# Tuning a minibinder against a streptococcal integrase domain

The starting design is an 81-residue, four-helix minibinder that lies across the helices of its target, a phage integrase N-terminal SAM-like domain-containing protein from Streptococcus.

Target: MGSIKSIPSLLKRVGGSLTIICNYFRKECIMPRKRNSLKHDLFIAASKNITNNRTRTSYKRAITRFTKWAKEHNIKKKSDITEEVIQLYQLDLNDDPKQYSVATIHTYLAPICKAVDINMNID

Starting design: SRRERIAEIAVRLADFLMKNMKDKRLAINDALRILQAVDRGDEKRARREIDYAFFNFLDEDGSPEEVRRAERIIRELKRAL

Binder helices 1 and 2 cover a largely hydrophobic patch that includes target Ile7, Leu11, Leu18 and Phe25. Helix 3 meets target His40, Phe43, Ile44 and Lys60, and helix 4 reaches Arg56.

All structures and outcomes here are computed predictions, untested by experiment. Each design mutates the best design so far and is compared with it; only improvements are kept.

## Design 1

Problem: Should Leu35 to Val, Gln36 to Met and Glu71 to Leu go into affinity maturation?

Solution: No; together they are predicted to undermine binding. Originally these residues meet target Phe25, Cys22 and Arg56, respectively. The variant cannot be placed reliably, but the shorter valine may fall short of Phe25.

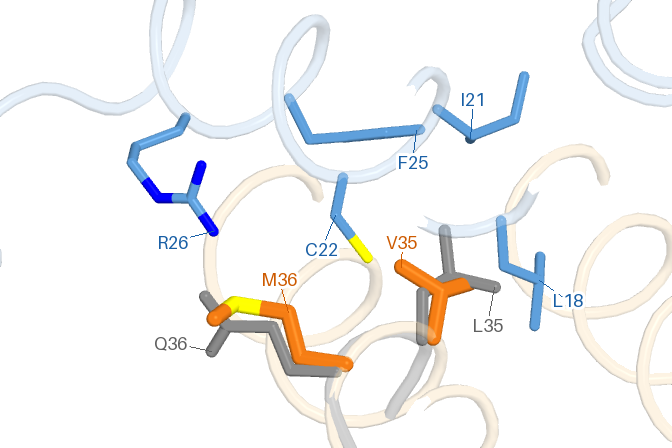
Leu35 to Val and Gln36 to Met, overlaid on the earlier pose near target Phe25 and Cys22, with old side chains gray, new ones orange and target residues blue. These views use one predicted model apiece and draw its polar contacts as dashes; a bond that most other predictions lack is treated as absent in the text.

## Design 2

Problem: Would you expect Val11 to Phe and Arg68 to Tyr to destabilise the complex?

Solution: Yes, it is predicted to be destabilised. Val11 nestles against target Ile7, Pro8 and Leu11, while Arg68 has no steady partner. The new arrangement is uncertain; a ring may crowd that patch.

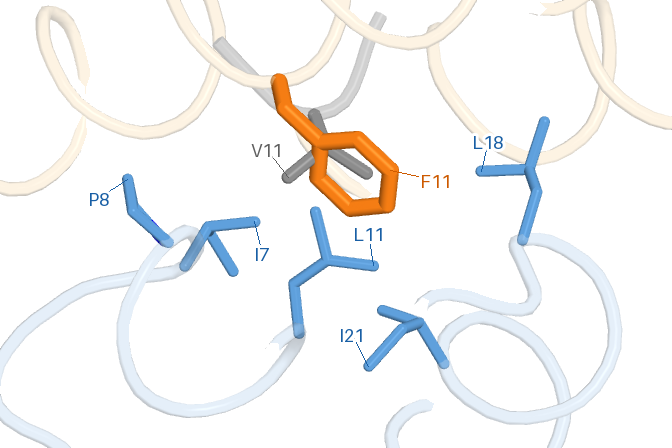
Val11 to Phe beside target Ile7, Pro8 and Leu11.

## Design 3

Problem: Summarise the binding consequence of Arg25 to Asn and Asp39 to His.

Solution: Reduced predicted binding, with no dependable pose. Arg25 only grazes target Ile30, whereas Asp39 touches target Leu18 and hydrogen-bonds to Thr19. Histidine may not reproduce that bond.

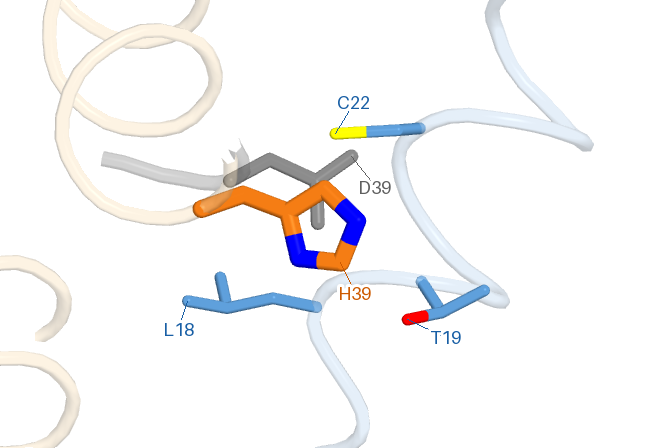
Asp39 to His beside target Leu18 and Thr19.

## Design 4

Problem: What do Lys19 to Ser, Glu49 to Leu and Asp51 to Phe do to affinity?

Solution: They are predicted to reduce it. Only Asp51 has a firm contact beforehand, with target Ile44. Phenylalanine might seem to suit that hydrophobic neighbour, but the variant's placement is unresolved and the cause unclear.

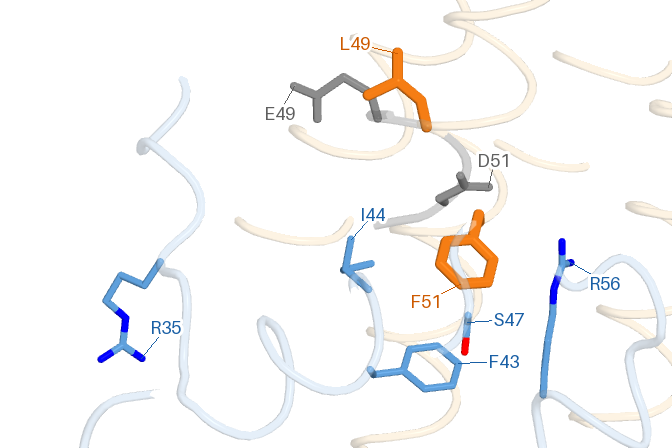
Asp51 to Phe and Glu49 to Leu near target Ile44 and Arg35.

## Design 5

Problem: What is the expected affinity change for Asp39 to Trp, Tyr52 to Arg and Phe55 to Glu?

Solution: A predicted decrease, with uncertain docking. Asp39 and Tyr52 hydrogen-bond to target Thr19 and Asp41, respectively, and Phe55 lies among target Lys39, His40, Phe43 and Lys60. Swapping that ring for a charge probably sacrifices hydrophobic packing.

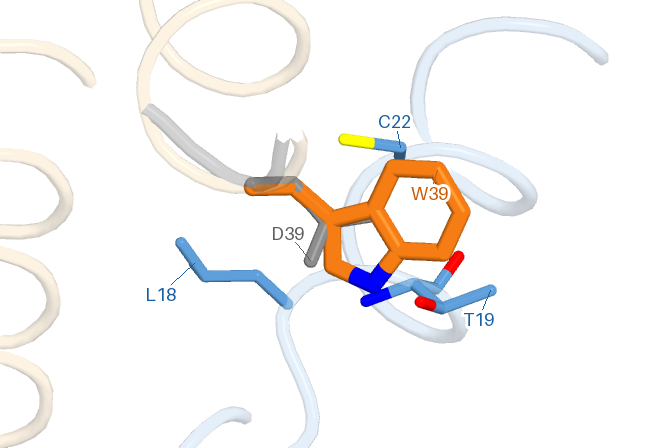
Asp39 to Trp, overlaid on the earlier pose near target Leu18 and Thr19.

## Design 6

Problem: Should Val11 to Trp and Leu35 to Ser go into affinity maturation?

Solution: No; they seem to undermine modelled binding, and no trustworthy pose emerges. Tryptophan may be too bulky beside target Pro8 and Leu11, and small, polar serine cannot readily replace leucine against target Phe25.

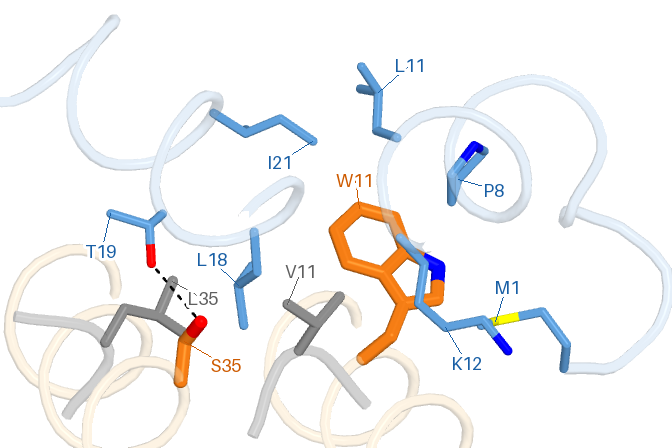
Val11 to Trp and Leu35 to Ser near target Pro8, Leu11 and Leu18.

## Design 7

Problem: Would you expect Asp15 to Glu, Val38 to Ala and Asp51 to Ser to destabilise the complex?

Solution: Yes, destabilisation is predicted, and the geometry is unsettled. Asp15 hydrogen-bonds to the backbone of target Ile7, which the longer glutamate may overshoot. The other mutations trim side chains touching target Leu18 and Ile44.

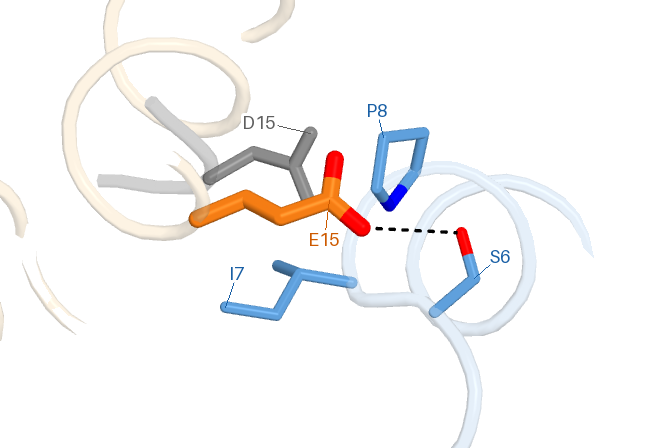
Asp15 to Glu beside target Ser6, Ile7 and Pro8.

## Design 8

Problem: Summarise the binding consequence of Val11 to Leu, Ala14 to Lys and Leu58 to Val.

Solution: Reduced predicted binding, without a reliable placement. Helix 1 gains bulk near target Ile7, while position 58 loses reach toward target Phe43 and Arg56. Either could be responsible.

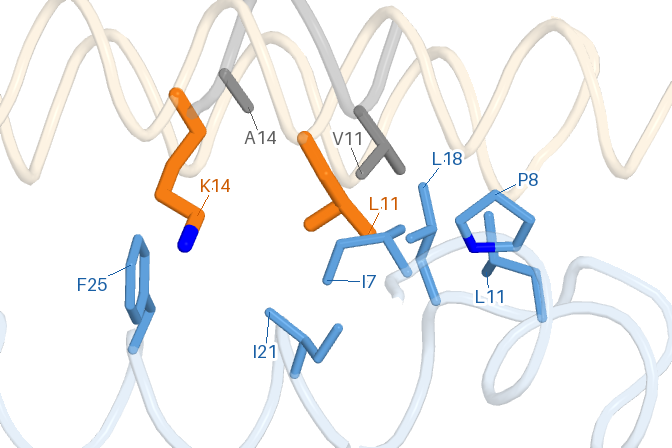
Val11 to Leu and Ala14 to Lys near target Ile7, Leu11 and Phe25.

## Design 9

Problem: What do Val38 to Met and Tyr52 to Val do to affinity?

Solution: They are predicted to raise it, and both are kept. Met38 only brushes target Leu18, and Val52 retains target His40 but gives up Ile44 and the hydrogen bond to Asp41. Binder Arg48 now meets Ile44, and Glu71 meets target Asn53, while binder Gln36 and Asp61 lose contacts. The benefit may come from the binder resettling.

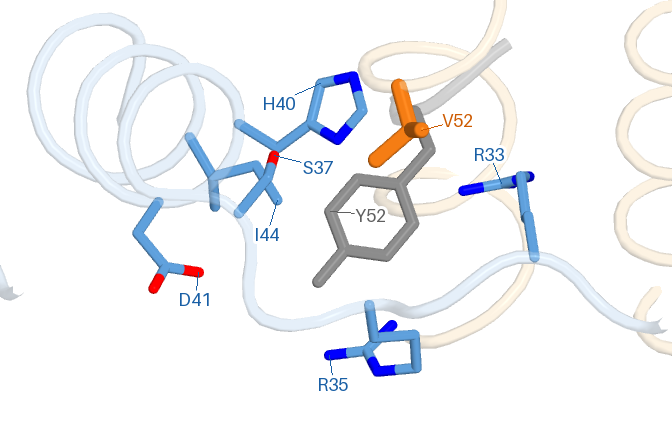
Tyr52 to Val near target His40, Asp41 and Ile44.

## Design 10

Problem: What is the expected affinity change for Ile28 to Val, Glu49 to Asp and Val52 to Leu?

Solution: A large predicted decrease, with no credible pose. Ile28 touches target Glu28 and Cys29, Glu49 now forms a salt bridge with target Arg35, and Val52 touches target His40. Although each swap is conservative, the shorter aspartate might miss its partner.

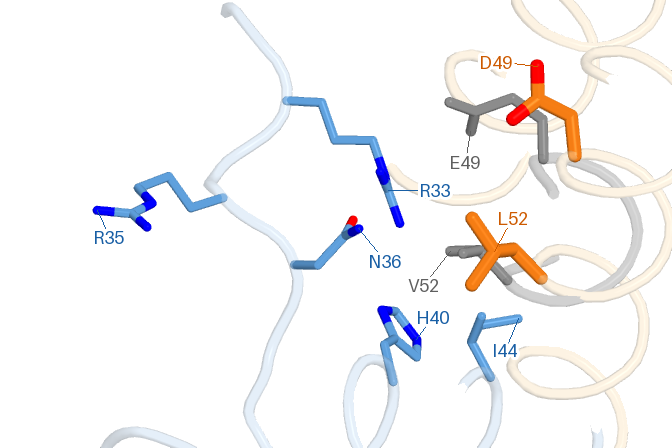
Val52 to Leu and Glu49 to Asp near target His40 and Arg35.

## Design 11

Problem: Should Glu71 to Ala go into affinity maturation?

Solution: Yes; it is predicted to boost binding and is kept. Glutamate rests against target Asn53, whereas alanine just skims Asn53 and Arg56. Binder Val67 now reaches Asn53, and Lys19 hydrogen-bonds to the backbone of target Lys5. A small side chain may let helix 4 settle better.

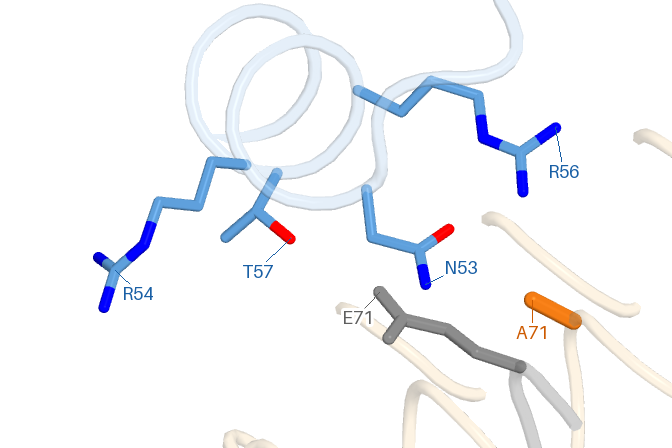
Glu71 to Ala near target Asn53 and Arg56.

## Design 12

Problem: Would you expect Leu26 to Val to destabilise the complex?

Solution: No, it is predicted to be stabilised, and valine stays. Leucine grazes target Arg35; valine has no steady partner. Binder Asp15 gains target Ser6, while Lys19 loses its hydrogen bond. These contacts do not clearly explain the improvement.

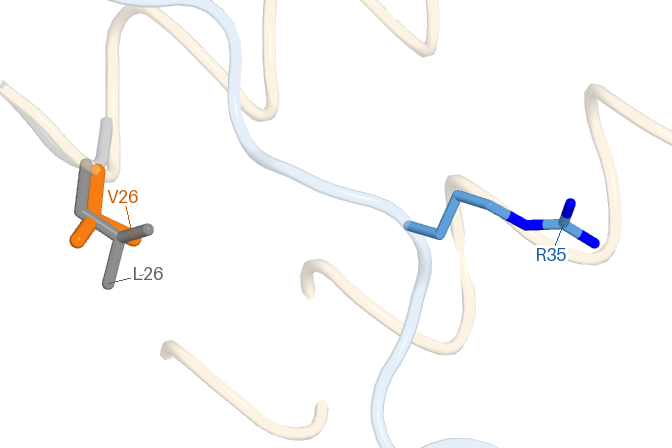
Leu26 to Val near target Arg35.

## Design 13

Problem: Summarise the binding consequence of Ile28 to Arg.

Solution: Essentially unaltered predicted binding, so isoleucine remains. Arginine keeps target Glu28 and trades Cys29 for Phe25. Its long hydrocarbon stem may stand in for isoleucine, and no salt bridge appears.

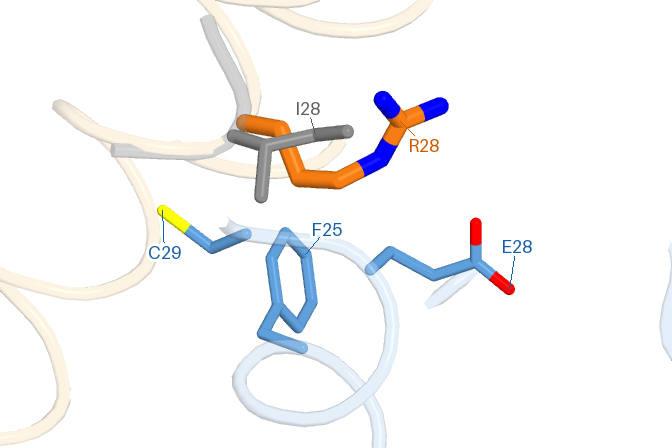
Ile28 to Arg beside target Phe25, Glu28 and Cys29.

## Design 14

Problem: What do Asn29 to Leu, Asp30 to Glu and Leu58 to His do to affinity?

Solution: They are predicted to reduce it sharply, leaving the pose undetermined. Asn29 touches target Pro32, Asp30 has no steady partner, and Leu58 sits against target Phe43 and Lys60. A polar ring may suit that last site poorly.

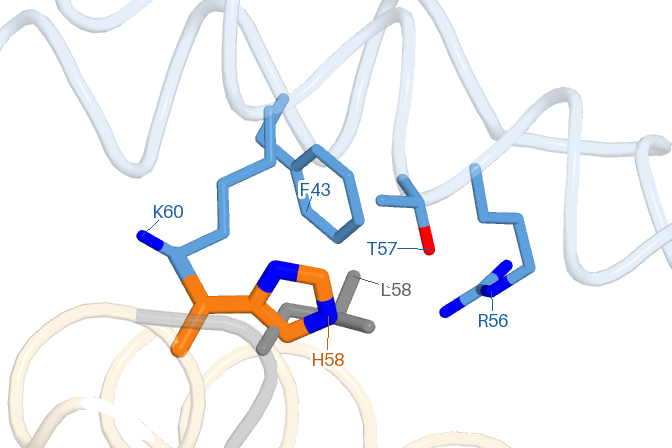
Leu58 to His near target Phe43 and Lys60.

## Design 15

Problem: What is the expected affinity change for Asn29 to Val, Phe55 to Tyr and Arg75 to Gln?

Solution: A predicted decrease. Val29 adds target Cys29 and Met31 to Pro32, Tyr55 keeps the ring's neighbours and hydrogen-bonds to target Thr64, and position 75 stays unengaged. The extra contacts leave the loss unexplained, though partly burying a hydroxyl can be costly.

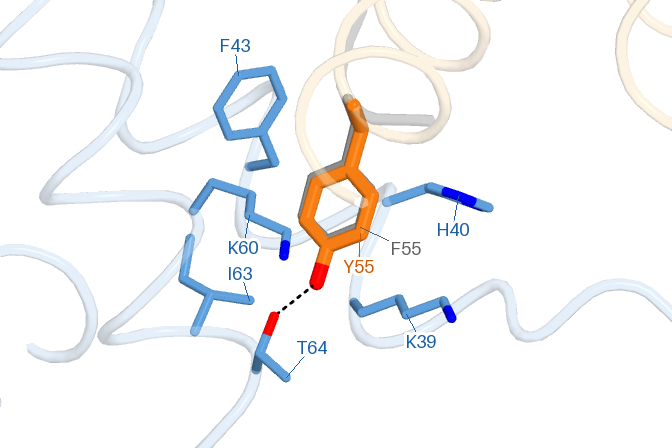
Phe55 to Tyr among target His40, Phe43, Lys60 and Thr64.

## Design 16

Problem: Should Val11 to Ala, Leu35 to Phe and Gly62 to Pro go into affinity maturation?

Solution: Yes; they seem to boost modelled binding, and all are kept. Ala11 retains valine's partners, Phe35 extends from target Phe25 to Leu18 and Ile21, and Pro62 sits in a loop without steady contacts. Binder Ala14 and Met38 engage target Ile7 and Leu18, respectively, while Ala7 and Asp39 lose some packing. Small and large side chains may complement each other here, though no mutation is isolated.

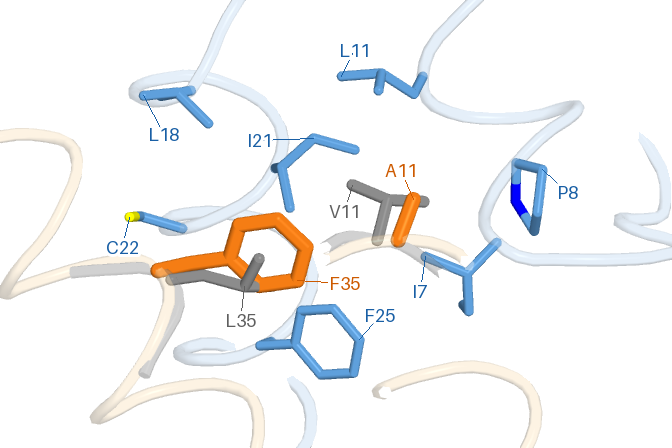
Val11 to Ala and Leu35 to Phe near target Ile7, Leu18, Ile21 and Phe25.

## Design 17

Problem: Would you expect Arg25 to Met, Met38 to Trp and Phe55 to Ala to destabilise the complex?

Solution: Yes, severe destabilisation is predicted, with no convincing placement. Arg25 lies along target Ile30 and Met31, and Met38 against target Leu18, where tryptophan may not fit. Alanine probably leaves a gap where Phe55 meets target His40 and Phe43.

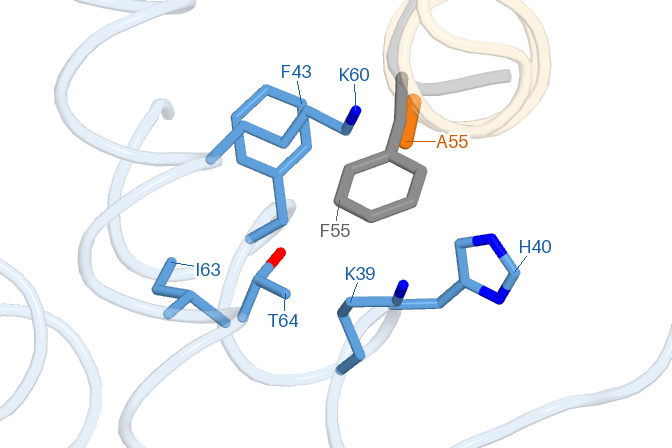
Phe55 to Ala among target Lys39, His40, Phe43 and Lys60.

## Design 18

Problem: Summarise the binding consequence of Leu58 to Trp.

Solution: Greatly reduced predicted binding. Tryptophan keeps target Phe43, reaches Asn53, Arg56 and Thr57, and makes a backbone hydrogen bond with Lys60. Binder Asp61 regains a salt bridge, but Arg48, Val52 and Phe54 lose contacts, and Arg25 approaches the like-charged target Arg33. The bulky ring probably levers helix 3 out of position.

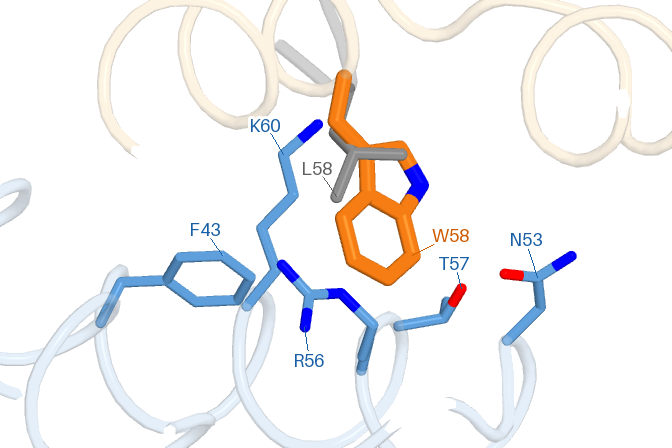
Leu58 to Trp near target Phe43, Arg56 and Lys60.

## What this target wants

Design 16 is the best overall, with a confidently modelled interface and far better predicted binding than the start. It carries Ala11, Val26, Phe35, Met38, Val52, Pro62 and Ala71.

Final design: SRRERIAEIAARLADFLMKNMKDKRVAINDALRIFQAMDRGDEKRARREIDVAFFNFLDEDPSPEEVRRAARIIRELKRAL

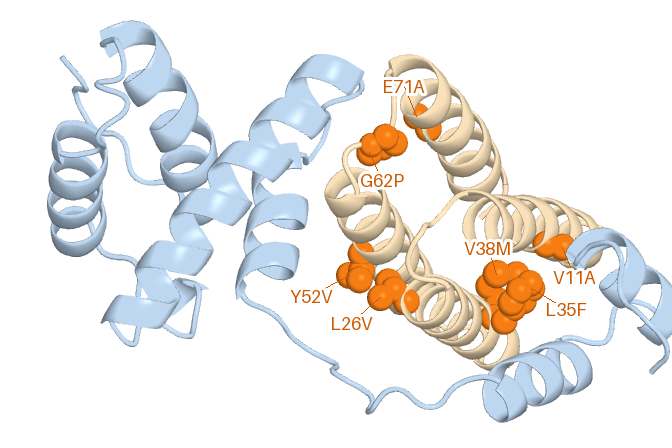
The final complex, with the target pale blue, the binder pale orange and mutated side chains as orange spheres.

The predictions favor hydrophobic coverage of two patches, though most evidence comes from combined mutations. At the first, they favor small Ala11 against target Ile7, Pro8 and Leu11, with Phe35, Leu32 and Met38 covering the stretch from target Leu18 to Phe25. At the second, they favor Val52, Phe55 and Leu58 around target His40 and Phe43, with small Ala71 nearby.

The favored design also retains binder hydrogen bonds from Asp15, Asp39 and Asn56 to target Ile7, Thr19 and His40, respectively, and a salt bridge from Asp59 to target Lys60. Binder position 28 tolerates isoleucine or arginine.

The predictions disfavor tryptophan at binder position 58 most directly. They also discourage enlarging position 11, shrinking position 35, and replacing Asp39 or Phe55. Added contacts can accompany weaker predicted binding, so the fit of the whole interface matters.